User: Which surface does this nanobody cover on its target, the Clostridiaceae sporulation protein YqfC?

Target sequence: MANKFDIPREAIEKIPKITIIGDEELTIENHGGILSFTDNEIRVKTCLGKMILKGRNFEIAYLSETTITVSGVFISFNLERRGDVDE

Starting nanobody: DVQLVESGGGLVNPGGSLRLSCAASGRNFRYRDYGWFRQAPGKEREFVVAIYWDGRTKDAVSLEGRFTISRDNAKNTVYLQINSLRPEDTAVYYCASRPIDIDLPVSEPENYDYWGQGTLVTVSS

Model: It covers two stretches of the target, one around Leu35 to Asp39 and the other around Glu59 to Leu63. They offer exposed backbone and the hydrophobic side chains of Leu35, Phe37, Ile60 and Leu63, with charges from Asp39, Glu59 and nearby Arg43. Numbering runs sequentially along each chain, not by an antibody scheme.

The effect of each swap is inferred from a model of the complex, so structures and outcomes alike are computed, not measured. Each variant is built on and compared with the incumbent, the best design so far.

User: What do N28A and Y31L do together in the binder's CDR1? Asn28 touches the target's Phe37, and Tyr31 lies against Phe37, Ile60 and Leu63.

Model: The variant is predicted to bind more weakly, and the starting design stays. The model cannot place it reliably. Both side chains shrink, perhaps leaving the hydrophobic patch poorly covered, but neither swap can be blamed individually.

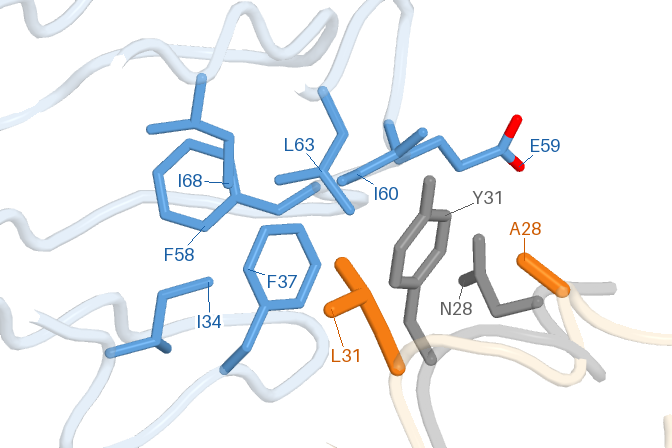
N28A and Y31L near the target's Phe37, Ile60 and Leu63, with old side chains gray, new ones orange and target residues blue. These views use one predicted model apiece and draw its polar contacts as dashes; the discussion ignores those that don't recur across predictions.

User: And D103G in CDR3? Asp103 forms a salt bridge with the target's Arg43.

Model: Predicted binding is reduced, with no dependable pose, so Asp103 stays. Glycine removes the charge and also frees the backbone, and either could unsettle the loop.

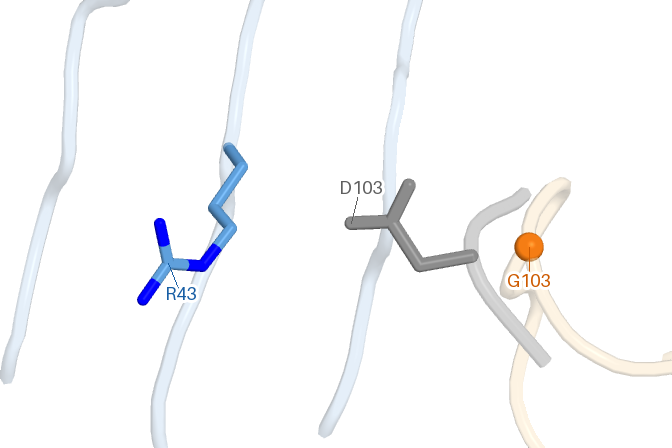
D103G beside the target's Arg43.

User: What about P99N with I102V, also in CDR3? Pro99 rests on the target's Thr38, while Ile102 touches Leu35 and hydrogen-bonds with it, backbone to backbone.

Model: The pair is predicted to be beneficial and becomes the incumbent. Asn99 and Val102 keep the same contacts, so these don't explain the gain. Replacing the rigid proline might let the loop settle better, and valine suits a strand-like backbone, but their contributions cannot be separated.

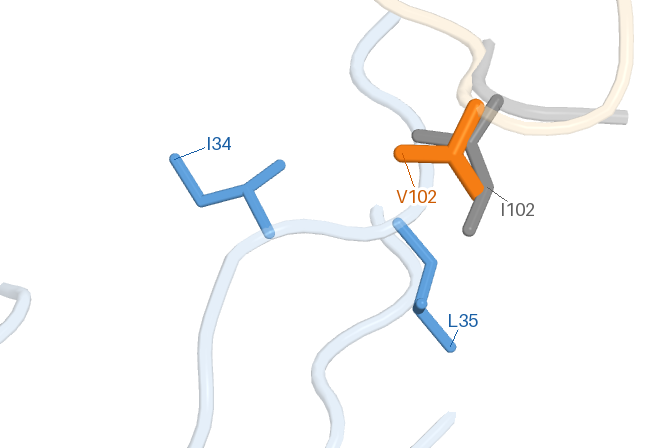
I102V next to the target's Ile34 and Leu35.

User: How does Y31I fare with I100H? Tyr31 covers the target's Phe37, Ile60 and Leu63. Ile100, in CDR3, touches Ser36 and Phe37 and shares a backbone hydrogen bond with Phe37.

Model: This variant is predicted to bind far more tightly, and both swaps carry forward. Ile31 keeps the tyrosine's partners and adds the target's Ile34. His100 retains the bond to Phe37, touches Ile34 and hydrogen-bonds to its backbone. The binder's Asn28 also trades its Phe37 contact for a hydrogen bond to the Ile60 backbone. A compact hydrophobe and a polar ring probably fit this mixed surface well, though the credit belongs to the pair.

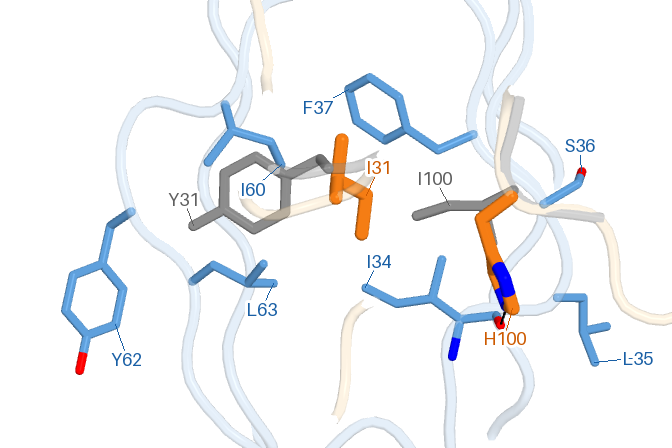
Y31I and I100H among the target's Ile34, Phe37, Ile60 and Leu63.

User: What happens with R27K in CDR1? Arg27 forms salt bridges with the target's Asp39 and Glu59, lies along Glu59 and hydrogen-bonds to the Phe58 backbone.

Model: Predicted binding is essentially unchanged, and the incumbent keeps arginine. Lys27 still pairs with Asp39 and touches Glu59, though the other salt bridge and the backbone bond disappear. A long, positive side chain seems to be enough.

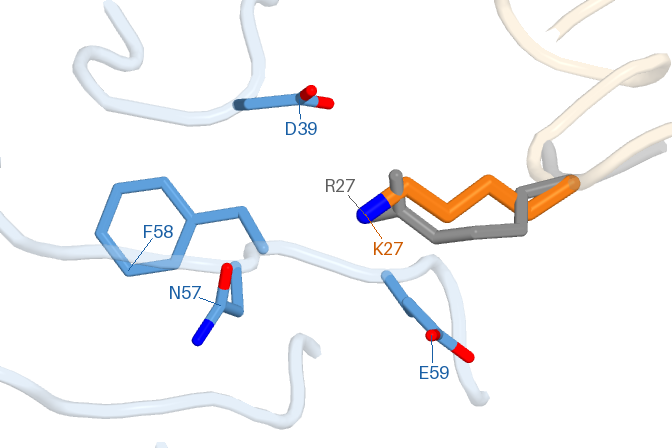
R27K with the target's Asp39, Phe58 and Glu59.

User: And R27S, putting a small polar residue where arginine meets those two acids?

Model: It is predicted to be strongly deleterious and is dropped. No reliable arrangement of the complex emerges. Serine is uncharged and probably too short to reach either acid.

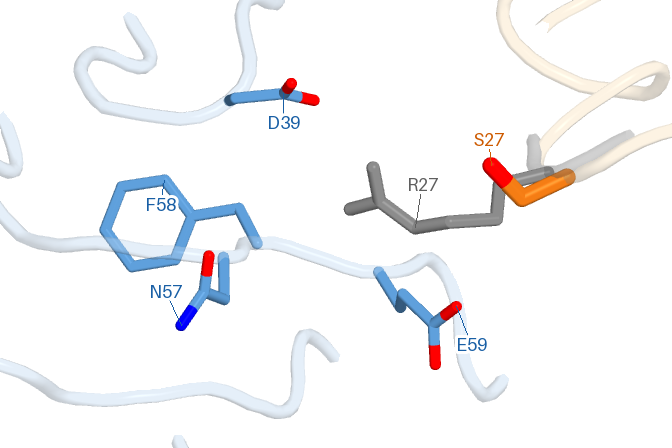
R27S overlaid on the incumbent's pose, near the target's Asp39 and Glu59.

User: Suppose R27V comes with D101K. Arg27 has those same partners, and in the incumbent's CDR3, Asp101 touches the target's Ser36 and forms a salt bridge with Arg43.

Model: Predicted binding is greatly reduced, so neither swap is kept. The nanobody sits differently, with Val27 just grazing the target's Glu65 and Lys101 against Tyr62. Losing one positive charge near the acids and adding another near Arg43 plausibly disfavors the earlier pose, in unknown proportions.

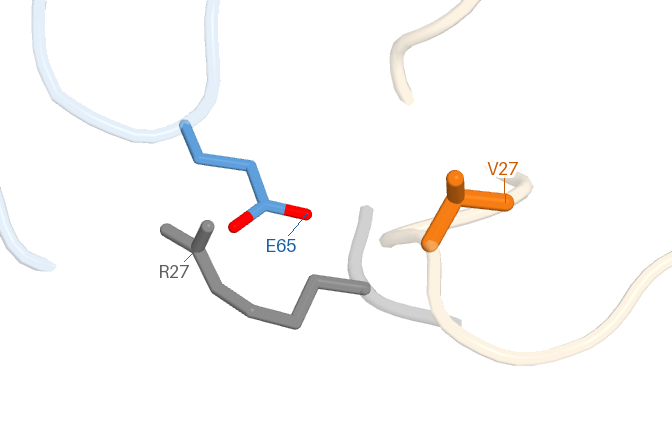
R27V near the target's Glu65, with the old binder overlaid on the new pose.

User: What does D103S do to the aspartate that pairs with the target's Arg43?

Model: The swap is predicted to be neutral, and Asp103 remains. Ser103 has no consistent contact with the target, so this salt bridge looks dispensable here. The earlier cost of glycine may reflect flexibility, or a design in which the binder's Asp101 does not yet pair with Arg43.

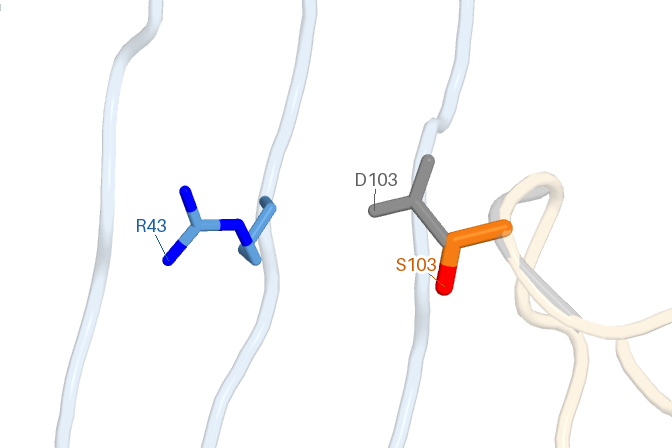
D103S beside the target's Arg43.

User: How about R27L, a larger hydrophobe in place of the arginine facing the target's Asp39 and Glu59?

Model: The variant is predicted to bind much more weakly and is set aside. Its position on the target is uncertain. With lysine tolerated but serine and leucine not, the likely requirement is positive charge, for which bulk is no substitute.

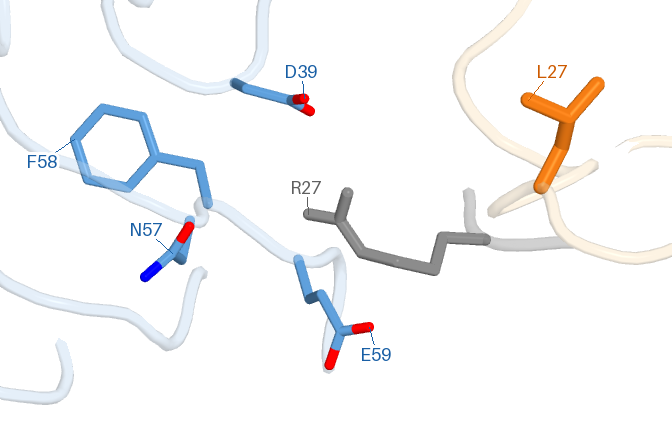
R27L overlaid on the incumbent's pose, near the target's Asp39 and Glu59.

User: What of W53F in CDR2? Trp53 lies against the target's Ile34 and Leu63.

Model: Predicted binding is improved, and this variant becomes the incumbent. Phe53 touches the same two residues, while the binder's Ile31 loses contact with the target's Ile60. The smaller ring may fit more comfortably, but the contacts alone don't account for the gain.

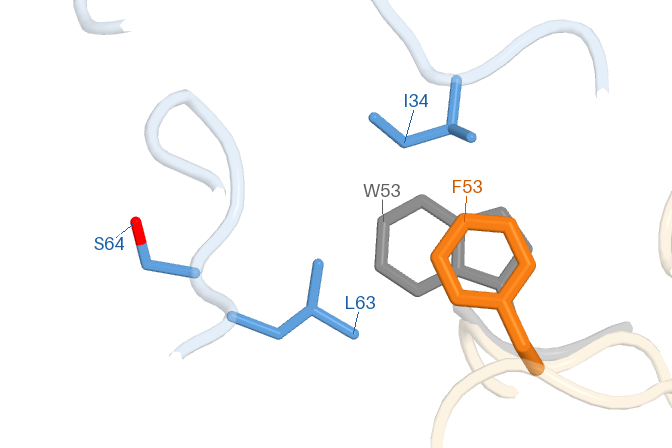
W53F with the target's Ile34, Leu63 and Ser64.

User: And F53R, replacing that ring beside the target's Ile34 and Leu63?

Model: It is predicted to be highly deleterious, so Phe53 stays. The model finds no convincing pose. Arginine probably brings a charge that is costly to bury against two aliphatic side chains.

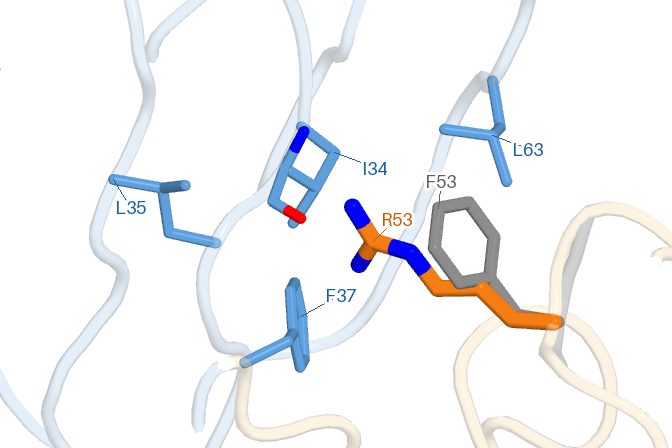
F53R overlaid on the incumbent's pose, near the target's Ile34 and Leu63.

User: What if R30F accompanies F53D? Arg30, in CDR1, touches the target's Leu63 and hydrogen-bonds to its backbone, while Phe53 covers Ile34 and Leu63.

Model: Predicted binding is sharply reduced, with no trustworthy placement, and the incumbent stands. Aspartate should suit the hydrophobic patch poorly, and phenylalanine cannot supply arginine's side-chain hydrogen bonds. This variant alone cannot tell those costs apart.

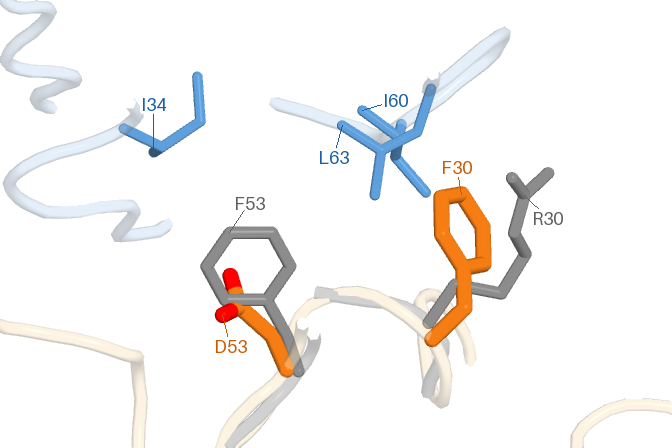
R30F and F53D overlaid on the incumbent's pose, near the target's Ile34, Ile60 and Leu63.

User: What does D101E change? Asp101 touches the target's Ser36 and pairs with Arg43.

Model: It is predicted to be neutral, and aspartate is retained. Glu101 keeps the salt bridge but loses the Ser36 contact, suggesting that either length of acid can serve Arg43.

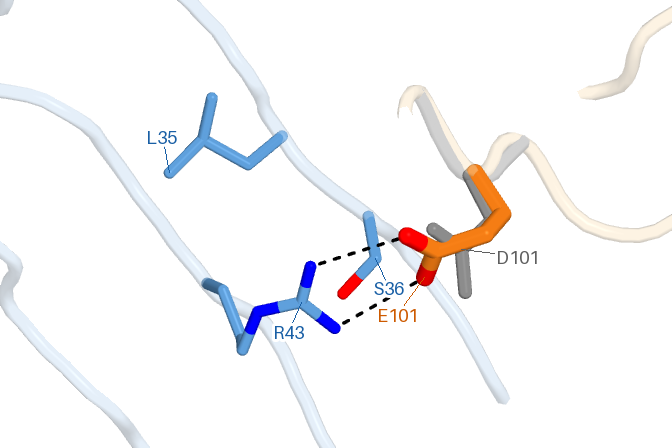
D101E with the target's Leu35, Ser36 and Arg43.

User: And R30F by itself, replacing the arginine that holds the target's Leu63?

Model: This variant is predicted to bind more weakly, so Arg30 stays. Phe30 touches the target's Ile60 instead, which apparently doesn't repay the lost contact and backbone bond with Leu63. The loss is smaller than with F53D included, implying that the aspartate adds a cost of its own.

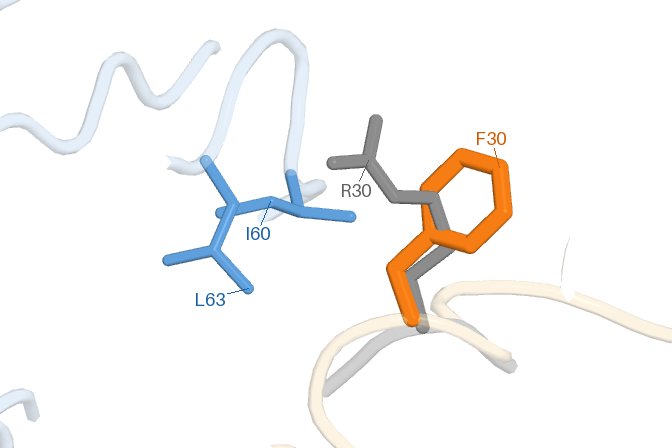
R30F near the target's Ile60 and Leu63.

User: How does N99Y fare? Asn99 sits against the target's Thr38.

Model: Predicted binding is much reduced, and the swap is discarded. The complex has no well-defined pose. A site that accommodates proline and asparagine may lack room for an aromatic ring.

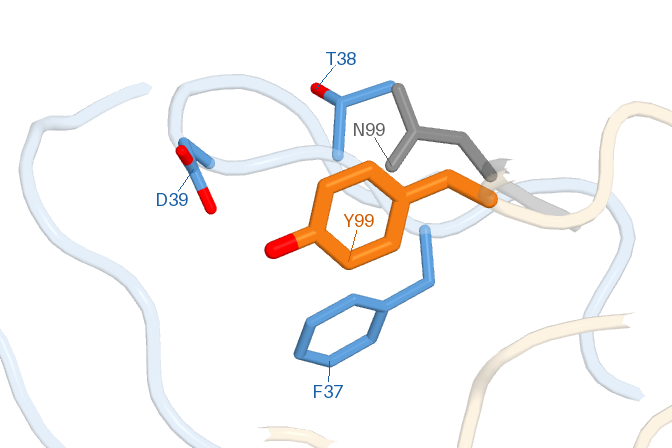
N99Y overlaid on the incumbent's pose, near the target's Phe37, Thr38 and Asp39.

User: What about N28Y with N99T? Asn28 now hydrogen-bonds to the target's backbone at Phe58 and Ile60 and touches Glu59, while Asn99 meets Thr38.

Model: The pair is predicted to be strongly deleterious and is not kept. Tyr28 touches the target's Asp39, Asn57 and Glu59 and hydrogen-bonds to Asn57, but both backbone bonds vanish. Thr99 only brushes Phe37 and Thr38. The binder's Arg30 and Ile31 gain contacts elsewhere, yet Ile31 leaves Leu63, and the salt bridges from Arg27 to Asp39 and Asp101 to Arg43 break. The interface seems to shift, though neither swap is tested alone.

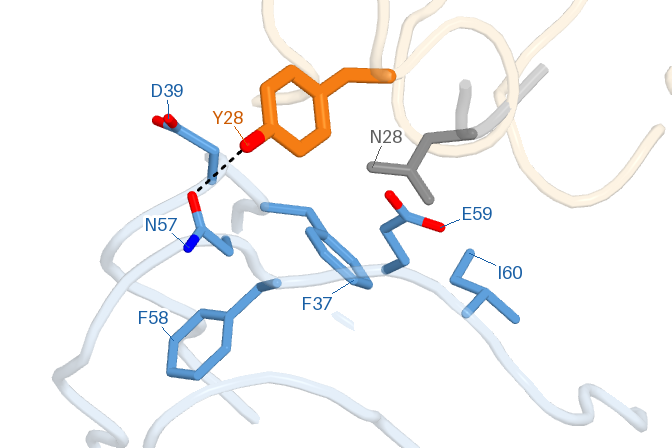
N28Y among the target's Asp39, Asn57, Phe58, Glu59 and Ile60.

User: And N28K, where asparagine bonds to the target's Phe58 and Ile60 backbone beside Glu59?

Model: It is predicted to bind more weakly, so Asn28 remains. Lys28 forms a salt bridge with Glu59, touches Asp39 and bonds to the Asn57 and Phe58 backbone, while the binder's Arg30 bonds to the Ile60 backbone. However, the same two salt bridges break, and Ile31 again leaves Leu63. Lysine may compete with Arg27 for the acids, so an attractive local contact can cost more elsewhere.

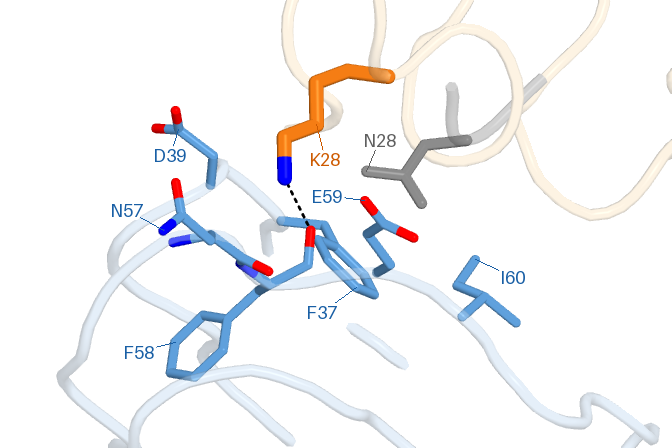
N28K among the target's Asp39, Asn57, Phe58, Glu59 and Ile60.

User: What does N99E do where asparagine touches the target's Thr38?

Model: Predicted binding is reduced, and Asn99 stays. Glu99 still touches Thr38, and the binder's Ile31 regains the target's Ile60, so the contacts don't explain the loss. Extra length, or negative charge near the target's Asp39, could be responsible.

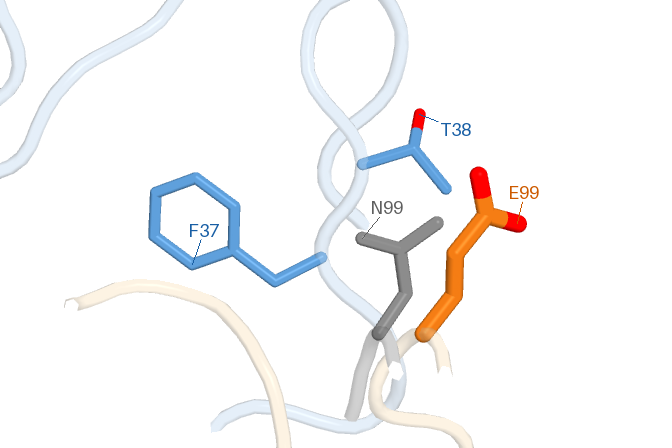
N99E beside the target's Phe37 and Thr38.

User: Which design is best overall?

Model: It is the incumbent carrying Y31I, W53F, P99N, I100H and I102V. It is predicted to bind far more tightly than the start, with a confidently modelled interface.

Final sequence: DVQLVESGGGLVNPGGSLRLSCAASGRNFRIRDYGWFRQAPGKEREFVVAIYFDGRTKDAVSLEGRFTISRDNAKNTVYLQINSLRPEDTAVYYCASRNHDVDLPVSEPENYDYWGQGTLVTVSS

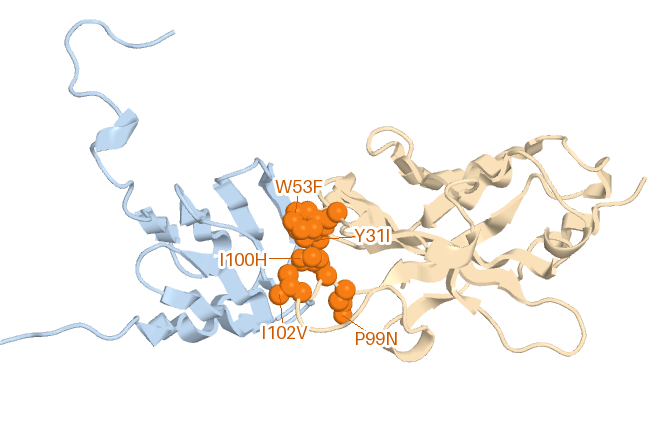
The whole final complex, with the target pale blue, the binder pale orange and side chains that differ from the start as orange spheres.

User: So what does this target want from a binder?

Model: In CDR1, the predictions favor arginine or lysine at binder position 27, facing the target's Asp39 and Glu59. They also favor Asn28 and Arg30, which hydrogen-bond to exposed target backbone. Isoleucine at 31 and phenylalanine at 53 together cover the target's Ile34, Phe37 and Leu63.

In CDR3, they favor a compact, neutral residue such as asparagine at 99, with His100 and Val102 bonding to the target's backbone from Ile34 to Phe37. The evidence for Ile31, Asn99, His100 and Val102 as gains comes from paired swaps. Either acid at 101 can meet the target's Arg43, and 103 then tolerates serine.

The predictions argue against an uncharged residue at 27, lysine at 28, phenylalanine at 30, a charge at 53, tyrosine or glutamate at 99 and, at least in the starting design, glycine at 103.